Designing a minibinder against the biopolymer transporter Tol

The surface of the biopolymer transporter Tol that the binder covered was made largely of loops, with a few strand and helix residues among them. It presented aromatic and aliphatic side chains, several acidic groups and an arginine-rich stretch near the N-terminus.

Target sequence: MSDVTGERTPGRRLANGQRSRIRTWDRATGAVRTVHESRDRLYEAPNWTHDDRLLVNGDGLLWTLPVDGSTAPEAVAAQGLPDVNNDHVLSPDGATVFASANDWRVWEVPLAGGVARQVTADDGAMHFLHGVSPDGRRLGYIRLEPAGDDWWASATVHTVSTDGRDDIAVTTDPGPADGCEWTPDGAWIVFNTERFSDTPGHAQLARIRPDGTGLEQLTFDERVNWFPHPAPTGDVAVYLSYPPGTTGHPADLPVELRLVSTEAWREPTTLVALDGGQGTINVPSWAPDGSGFAFVDYPFDRQPD

Starting 79-residue minibinder: GLERLKALLIEAIDSVDVSPSSQEALEKIKEIVRAPKPGATPEELFQAVKRAFDVYRNKTNQANVVLEWDGDTVELRVE

Folding the sequences together gives this model.
């Protein structure tokens, strides 16, 4: 047993010499800034609050910190919330966090802290939250059935009321899907899917109407593209782009954050090249005014030759 | 054989040290071990369990560990 000791640490841990860096990209200047750096906790998946804090997860907990980095991350005091993963969203008014937990359900808790409430029912499936509708009434999530010998193949886009009722399958075709978020006008859900390629793992971006009509492929390249994030301004989106041949949603690869006009998805600009992937930008990460977005990267210390 | 691999897989999965709220996911993976497809070879069983465990660790971001089997022992290895 050379690898795992059974140490009790929820979630991913930093490797020796690895850091987690919570960072922002500024739209007006193109500047990337490091807000916080840790060698002790792996932080993931920032949301940006209305009062300029970042909400991240780490060690199964939710944390907030000011976007200017002036103080260290502070845990959200959540009563009864199971360990969370890196799929969480803020309600449009910013008062509520919806979070996927490691019991495979979606929960809600006040951002200010308080008692958690289970949102999605125990239906035997895994529920991975990625979006909230602009009117705040529906959640967008990936439903994945842990049955048979290929759980990933069942991953489909669903929406559900914030009270857990009226669950709707938005995608019904074969081909796993992830990363489902509404456009700001509510007309479309953007997501990534393997359905357009014969190569397993070759995810490309797509959009679909919330009623399940109008499916359209958006990106057409050899890279593996995940997690489209429309800006609240409606004119651009950012997404995570893995090297060609990537399968799954792995950590610790040379990835890019790419910007596109929502009028020209085929013409991306690379904004940031980074060491990352899993945890980098799993969730809606734009500032509410569209002035920038947050992400996490995971560089290793410089290696000697 | 198959029954030996089932025992090794249960032991390895049980050694994952997670909070009580995370145990449900690992129990679902163990269901695959306990009820493999009829006629499954040991190799087919291991690959089915590994696929589910990889979804667990990657999608839930629960643990940095992978299951490995060399034909004789099953281990959890940190990635």
């Amino acid at each position: 047993m050379s690898d795992v000791t059974g140490e009790r640490t929820p979630g991913r841990r930093l490797a020796n010499g690895q850091r987690s860096r919570i960072r922002t990209w500024d739209r007006a200047t193109g500047a990337v800034r490091t807000v916080h750096e840790s060698r002790d906790r792996l932080y993931e998946a920032p949301n940006w609050t209305h009062d300029d804090r970042l909400l991240v997860n780490g060690d199964g907990l939710l944390w907030t910190l000011p976007v200017d980095g002036s103080t260290a991350p502070e845990a959200v005091a959540a009563q009864g919330l199971p360990d969370v993963n890196n799929d969480h969203v803020l309600s449009p008014d910013g008062a509520t966090v919806f979070a996927s937990a490691n019991d495979w359900r979606v929960w809600e808790v006040p951002l200010a802290g308080g008692v958690a409430r289970q949102v999605t029912a125990d239906d035997g499936a895994m529920h991975f939250l990625h979006g909230v509708s602009p009117d705040g009434r529906r959640l967008g999530y990936i439903r994945l059935e842990p049955a048979g010998d290929d759980w990933w193949a069942s991953a489909t886009v669903h929406t559900v009321s914030t009270d857990g009722r009226d669950d709707i399958a938005v995608t019904t075709d074969p081909g796993p899907a992830d990363g489902c978020e509404w456009t700001p006008d509510g007309a479309w859900i953007v997501f990534n899917t393997e359905r357009f390629s014969d190569t397993p793992g070759h995810a490309q971006l797509a959009r679909i109407r919330p009623d399940g009509t109008g499916l359209e492929q958006l990106t057409f390249d050899e890279r593996v593209n995940w997690f489209p994030h429309p800006a609240p301004t409606g004119d651009v989106a950012v997404y995570l782009s893995y090297p060609p041949g990537t399968t799954g949603h792995p950590a610790d690869l040379p990835v890019e954050l790419r910007l596109v006009s929502t009028e020209a998805w085929r013409e991306p600009t690379t904004l940031v090249a980074l060491d990352g992937g899993q945890g980098t930008i799993n969730v809606p990460s734009w500032a509410p005014d569209g002035s920038g977005f947050a992400f996490v990267d995971y560089p290793f210390d410089r290696q000697p030759d | 054989g198959l029954e030996r691999l089932k025992a090794l897989l249960i032991e390895a999965i049980d050694s994952v040290d997670v909070s009580p709220s995370s145990q449900e996911a690992l129990e679902k993976i163990k269901e695959i071990v306990r009820a493999p497809k009829p006629g499954a070879t040991p190799e087919e069983l291991f690959q089915a369990v590994k696929r589910a465990f990889d979804v667990y660790r990657n999608k839930t971001n629960q643990a940095n560990v992978v299951l490995e089997w060399d034909g004789d022992t099953v281990e959890l290895r940190v990635e």

All structures and binding outcomes described here were computed rather than measured. Each candidate was made from the best design so far, called the working design, and compared with it.

The first candidate carried N61G, and predicted binding held about steady. The binder's loop residue Asn61 had rested against target Arg12 and hydrogen-bonded to target Glu44. Glycine instead formed a backbone-to-backbone hydrogen bond with Arg12, which may have offset the loss. The replacement was not kept.

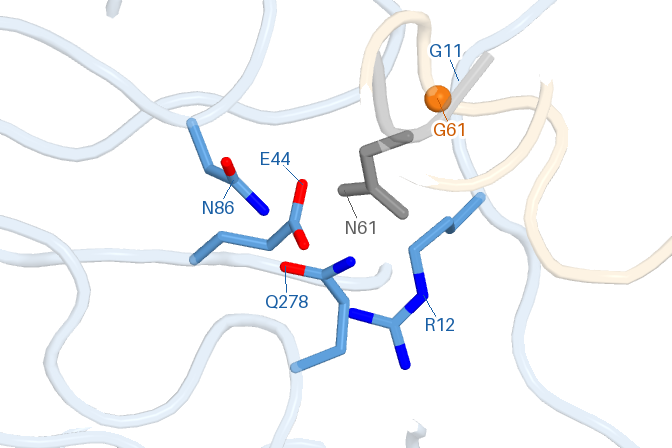
N61G near target Arg12 and Glu44, with the old side chain in gray, the new residue in orange and target residues in blue. These views use one predicted model apiece and draw its polar contacts as dashes; the text follows the consensus of the predictions, so the two can differ.

D17W appeared inconsequential for predicted binding. The binder's Asp17, in a loop, had formed a salt bridge with target Arg8, whereas tryptophan lay along the target from Gly6 to Thr9. Broader contact seemed a roughly even trade for the charge pair, and the starting design stayed.

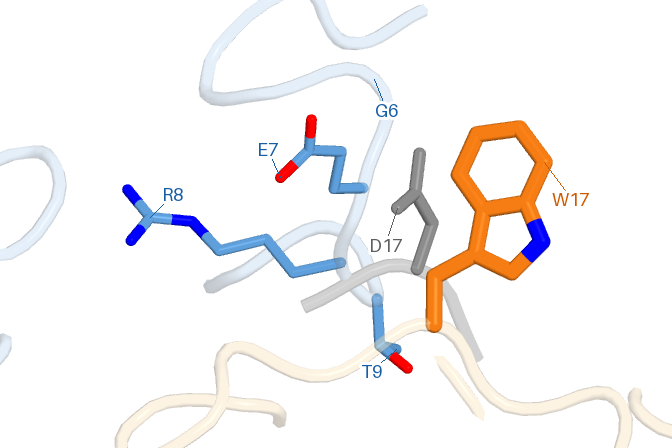
D17W beside target Gly6, Glu7, Arg8 and Thr9.

After N61G with N64D, the binder was expected to show about the same affinity as the working design. Binder Gly61 again bonded to the backbone of target Arg12. In the binder's first strand, Asn64 had touched target Arg12 and Arg13 and hydrogen-bonded to the Arg13 backbone. Aspartate only grazed Arg13, forming no salt bridge despite its complementary charge. Neither replacement was kept.

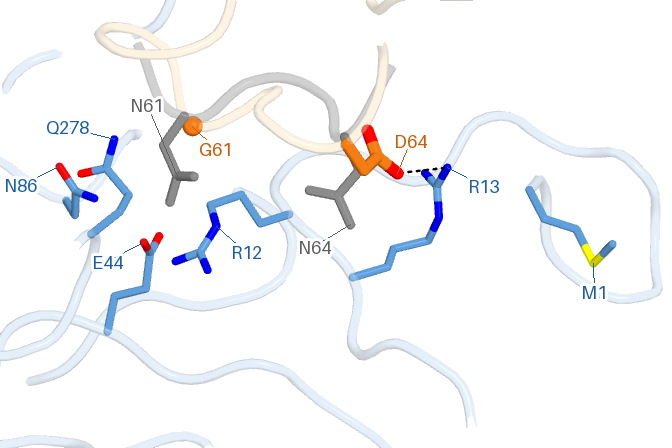
N61G and N64D with target Arg12, Arg13 and Glu44.

Relative to the working design, N58S with R77Y gave a roughly equivalent binder in the prediction. In the binder's third helix, Asn58 had hydrogen-bonded through its backbone to target Gln278, and serine kept a bond to the same partner. Binder position 77, in the second strand, had no lasting target contact with either side chain. The pair was set aside.

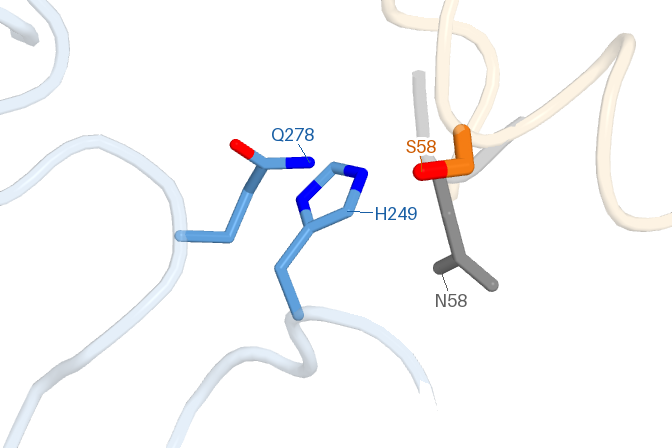
N58S beside target His249 and Gln278.

For P20A with E24Y, both in the second helix, computed binding was essentially unchanged. Alanine gave up the faint contact between binder Pro20 and target Arg8. Binder Glu24 had formed a salt bridge with target Arg105 while sitting near the like charge of target Asp122. Tyrosine removed both attraction and repulsion, lay against target Trp104 and Gly124, and hydrogen-bonded to the Gly124 backbone. Neither replacement went forward.

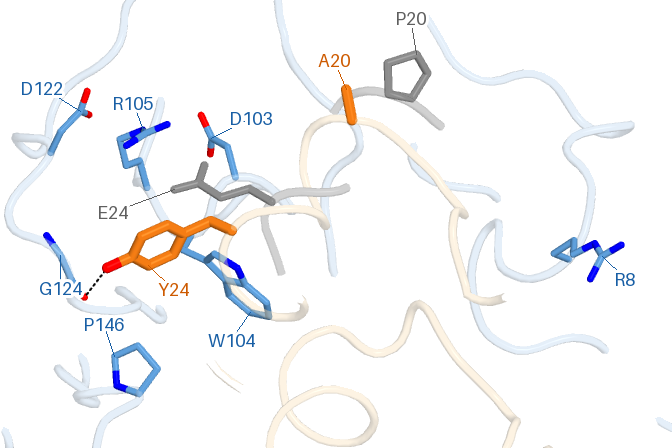
E24Y and P20A with target Arg8, Trp104, Arg105, Asp122 and Gly124.

E24R appeared highly beneficial to predicted binding. Where the binder's glutamate had paired with target Arg105, arginine formed a salt bridge with target Asp122 and leaned on target Trp104. Turning a repulsion into an attraction probably drove the gain, since neutral tyrosine had also reached Trp104 without evident benefit. The gain came despite the loss of binder Asp17's salt bridge to target Arg8. This candidate became the working design.

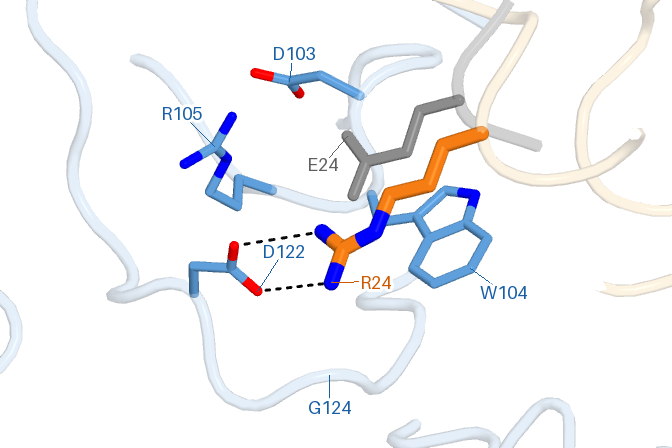
E24R among target Trp104, Arg105 and Asp122.

After R24D with N61G, the binder showed a large loss in modelled affinity. Binder Asp24 still touched target Trp104 but could not pair with target Asp122. Binder Gly61 lost the contacts with target Arg12, Glu44 and Asn85, and this time only brushed target Gly11. Binder Lys59 gained a salt bridge to target Asp87. The charge reversal was the likelier cause, as N61G had been tolerated earlier, although glycine now lacked its backbone bond. Both were rejected.

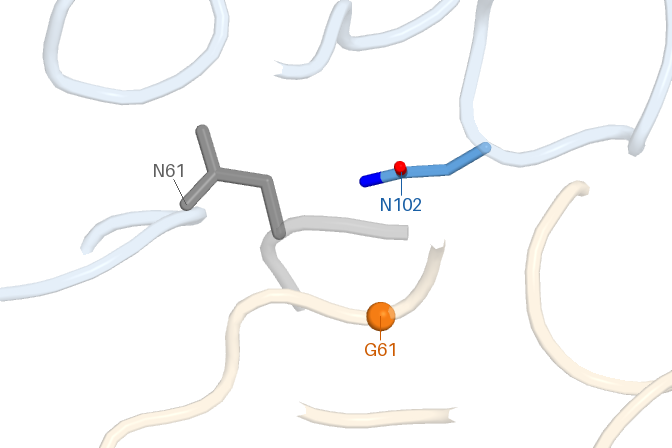
N61G near target Asn102, with the old binder laid onto the new pose.

Compared with the working design, K28Y with T60S made a better predicted binder. In the second helix, binder Lys28 had lain against target Pro146 and Trp151. Tyrosine kept both and added target Trp104, a plausible fit for a ring on an aromatic surface. Binder position 60, in the third helix, made only glancing contacts before and after. Elsewhere, binder Ser21 gained hydrogen bonds to target Asn102 and Trp104, binder Tyr56 reached Trp151, and binder Lys37 lost its salt bridge to target Asp149. Both replacements were carried forward, their separate contributions unknown.

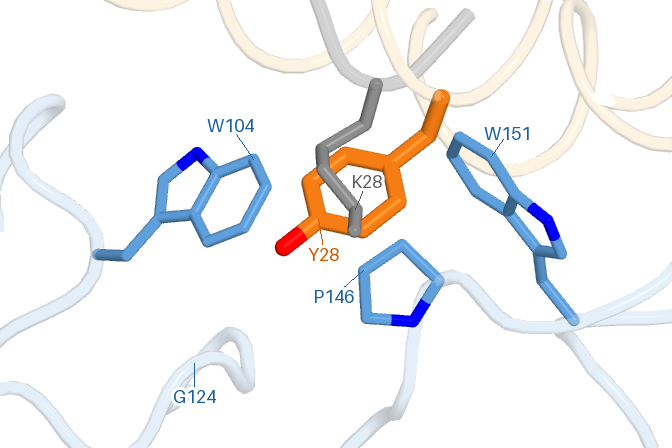
K28Y with target Trp104, Pro146 and Trp151.

For A25L with V55F, predicted binding was much lower. Binder Ala25 and Val55, on the second and third helices, had both touched target Trp151. Leucine added target Trp104, while phenylalanine added target Met126 and Phe128 but left target Trp152. Binder Ser21 lost its bond to Trp104, and binder Tyr56 left Trp151. The larger side chains may have crowded a patch that already fitted closely, and both were dropped.

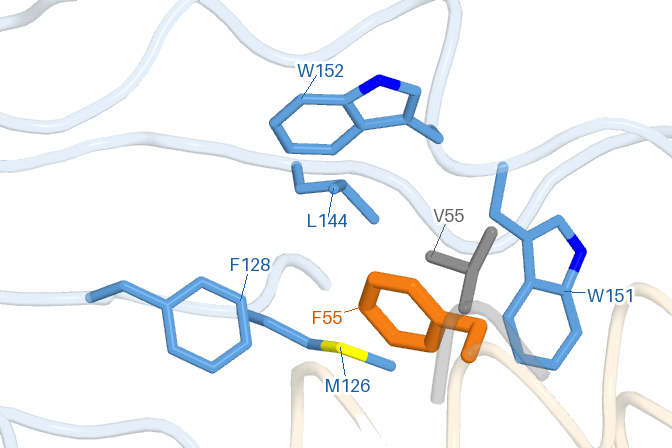
V55F among target Met126, Phe128, Leu144, Trp151 and Trp152.

S21T with R51H appeared detrimental to computed binding. In the second helix, binder Thr21 stayed against target Asn102 but lacked serine's hydrogen bonds. In the third, binder Arg51 had held target Asp149 by a salt bridge and a bond to its backbone, whereas the shorter, mostly neutral histidine bonded to target Asp150. Binder Ile32 and Ala48 also left Asp149. Either replacement could have been responsible, and neither was kept.

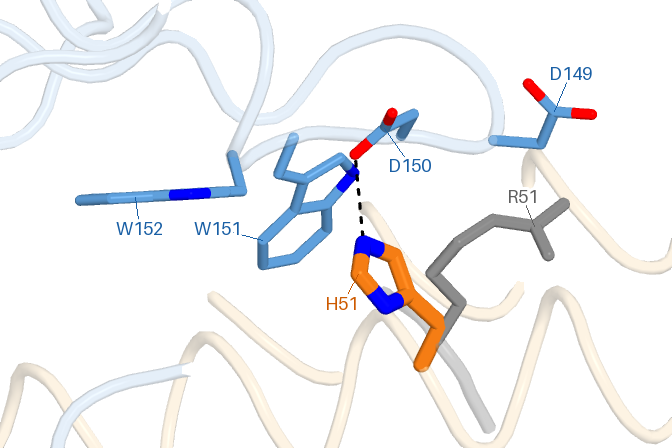
R51H beside target Asp149, Asp150, Trp151 and Trp152.

After D17Y, the binder was expected to lose affinity. In this working design, binder Asp17 again had its salt bridge to target Arg8, which tyrosine exchanged for contact with target Glu7. Binder Ser21 also lost its bond to target Trp104. The missing charge pair was unlikely to be the whole explanation, since tryptophan had removed it at no apparent cost. The replacement was discarded.

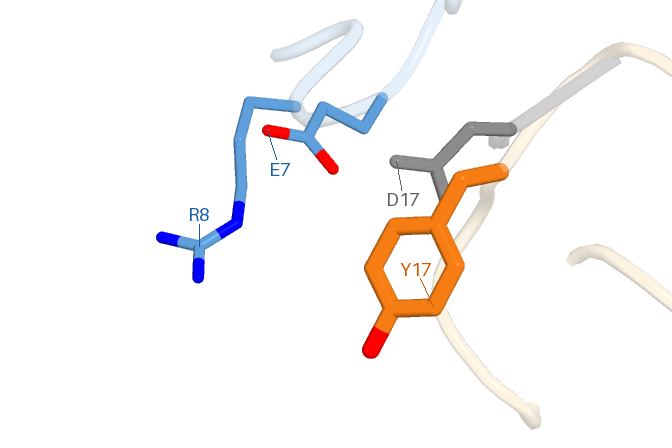
D17Y next to target Glu7 and Arg8.

Relative to the working design, D17N with A63G yielded a better binder in the prediction. Both binder loop positions ended up in only light contact, with Asn17 giving up the salt bridge to target Arg8 and Gly63 easing off target Arg12. Meanwhile binder Ser19 met target Pro10, binder Pro20 met target Glu7, and binder Ser21 bonded to target Asp83 in place of Trp104 and the Asn102 backbone. The benefit may have come from this resettling, though neither replacement was tested alone. Both entered the working design.

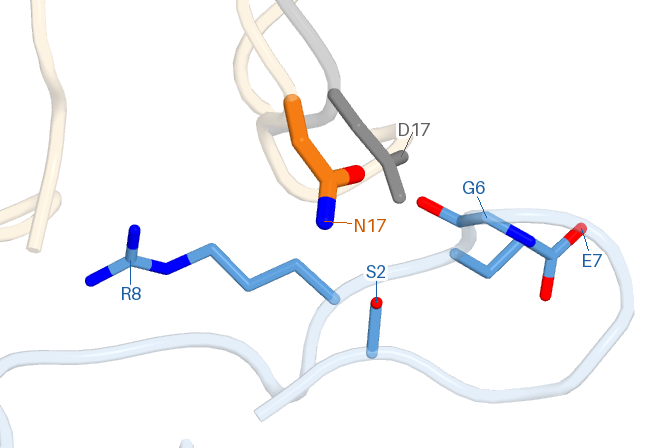
D17N near target Ser2, Gly6, Glu7 and Arg8, with the old binder laid onto the new pose.

For R57N with E79G, modelled binding was lower. Binder position 57, in the third helix, scarcely met the target in either form. The binder's terminal Glu79 had made a backbone hydrogen bond to target Arg8 that glycine did not hold, perhaps because it loosened the strand end. The recently gained contacts of binder Ser19, Pro20 and Ser21 also disappeared. The pair was not adopted.

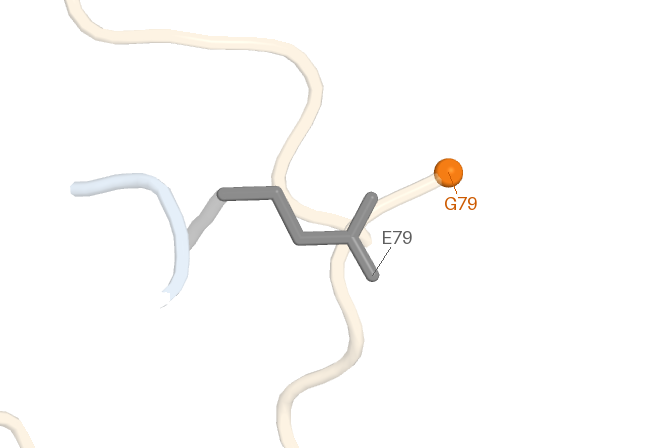
E79G, with the old binder laid onto the new pose and no target residue close enough to be drawn.

N61H with E79Q appeared severely detrimental to predicted binding. Binder Gln79 preserved the backbone bond to target Arg8, but binder His61 lost asparagine's hold on target Arg12 and Glu44 and found no substitute. Binder residues 19 to 21 again lost their new contacts. This suggested, without isolating it, that a ring fitted poorly at position 61. The working design stayed.

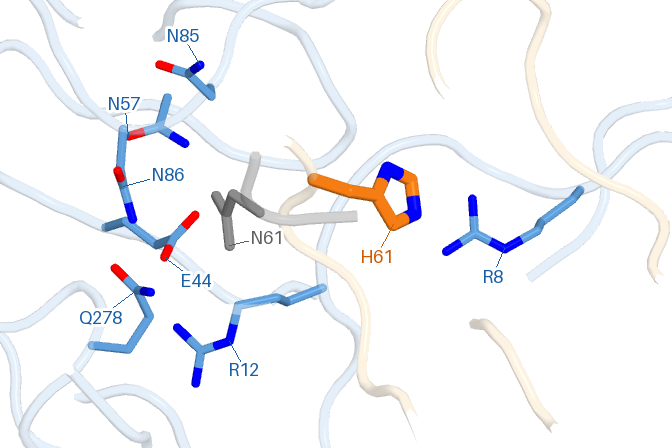
N61H with target Arg12, Glu44, Asn85 and Asn86.

After Y28V with K59N, computed affinity fell far below that of the working design, and the binder shifted on the target. Binder Val28 touched the same residues as tyrosine had. In the third helix, binder Lys59 had formed salt bridges with target Asp87 and Asp178, hydrogen-bonded to target His130 and lain against target Phe128. The shorter, uncharged asparagine kept only Phe128. Losing that polar network was the more evident explanation, though the smaller valine may have contributed. Neither was retained.

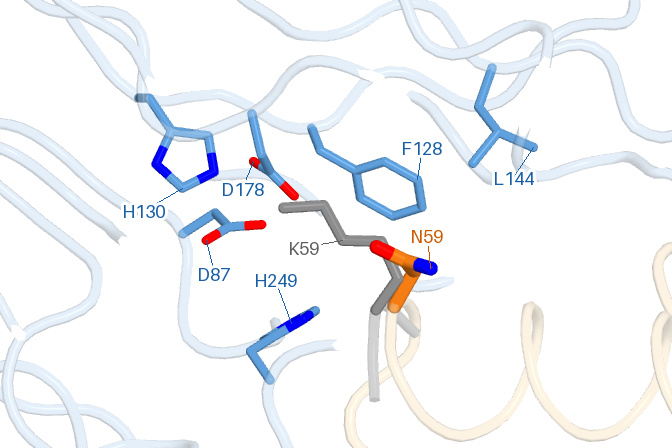
K59N among target Asp87, Phe128, His130 and Asp178.

Against the working design, Q62Y made a much poorer predicted binder. The binder's loop residue Gln62 had hydrogen-bonded to target Asn102, whereas tyrosine lay against target Arg8. Binder Asn61 gained contacts, but binder Ser19, Pro20 and Ser21 lost their packing against target Pro10, Glu7 and Asp83, respectively. The ring seemed both to cost a hydrogen bond and to disturb the surrounding fit, and it was rejected.

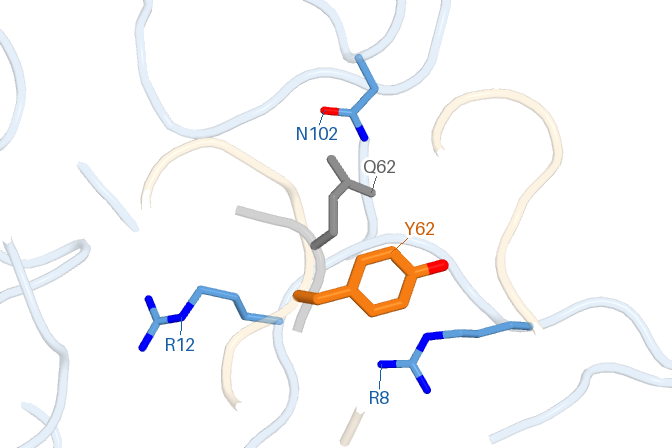
Q62Y with target Arg8, Arg12 and Asn102.

The best design overall carried D17N, E24R, K28Y, T60S and A63G. It was predicted to bind far better than the starting design, and its interface was modelled with confidence.

Final sequence: GLERLKALLIEAIDSVNVSPSSQRALEYIKEIVRAPKPGATPEELFQAVKRAFDVYRNKSNQGNVVLEWDGDTVELRVE

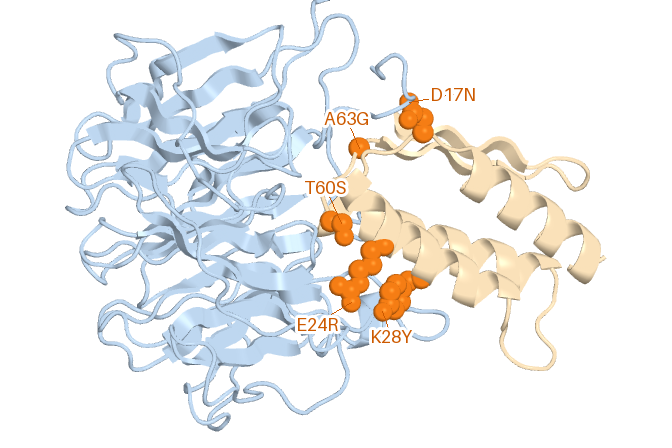
The whole final complex, with the target in pale blue, the binder in pale orange and side chains that differ from the start as orange spheres.

The predictions favored long, positively charged binder side chains facing the target's aspartates. The clearest case, from a single replacement, was binder Arg24 against target Asp122. Paired replacements also supported keeping binder Lys59 by target Asp87 and Asp178, and binder Arg51 by target Asp149. Around target Trp104 and Trp151, they favored tyrosine at binder position 28, introduced alongside Ser60, with the binder's Ala25 and Val55 left small and its Ile29, Ile32 and Ala52 completing the nonpolar contact.

Toward the target's polar loops, the predictions favored modest hydrogen-bonding side chains at binder Ser21, Asn61 and Gln62, the Asn17 and Gly63 pair, and a strand end whose backbone could bond to target Arg8. They argued against an acid at binder position 24, a short neutral residue at 59, enlarging 25 and 55 together, and rings at 62 and probably 61. Aromatic residues at binder position 17 brought no predicted benefit.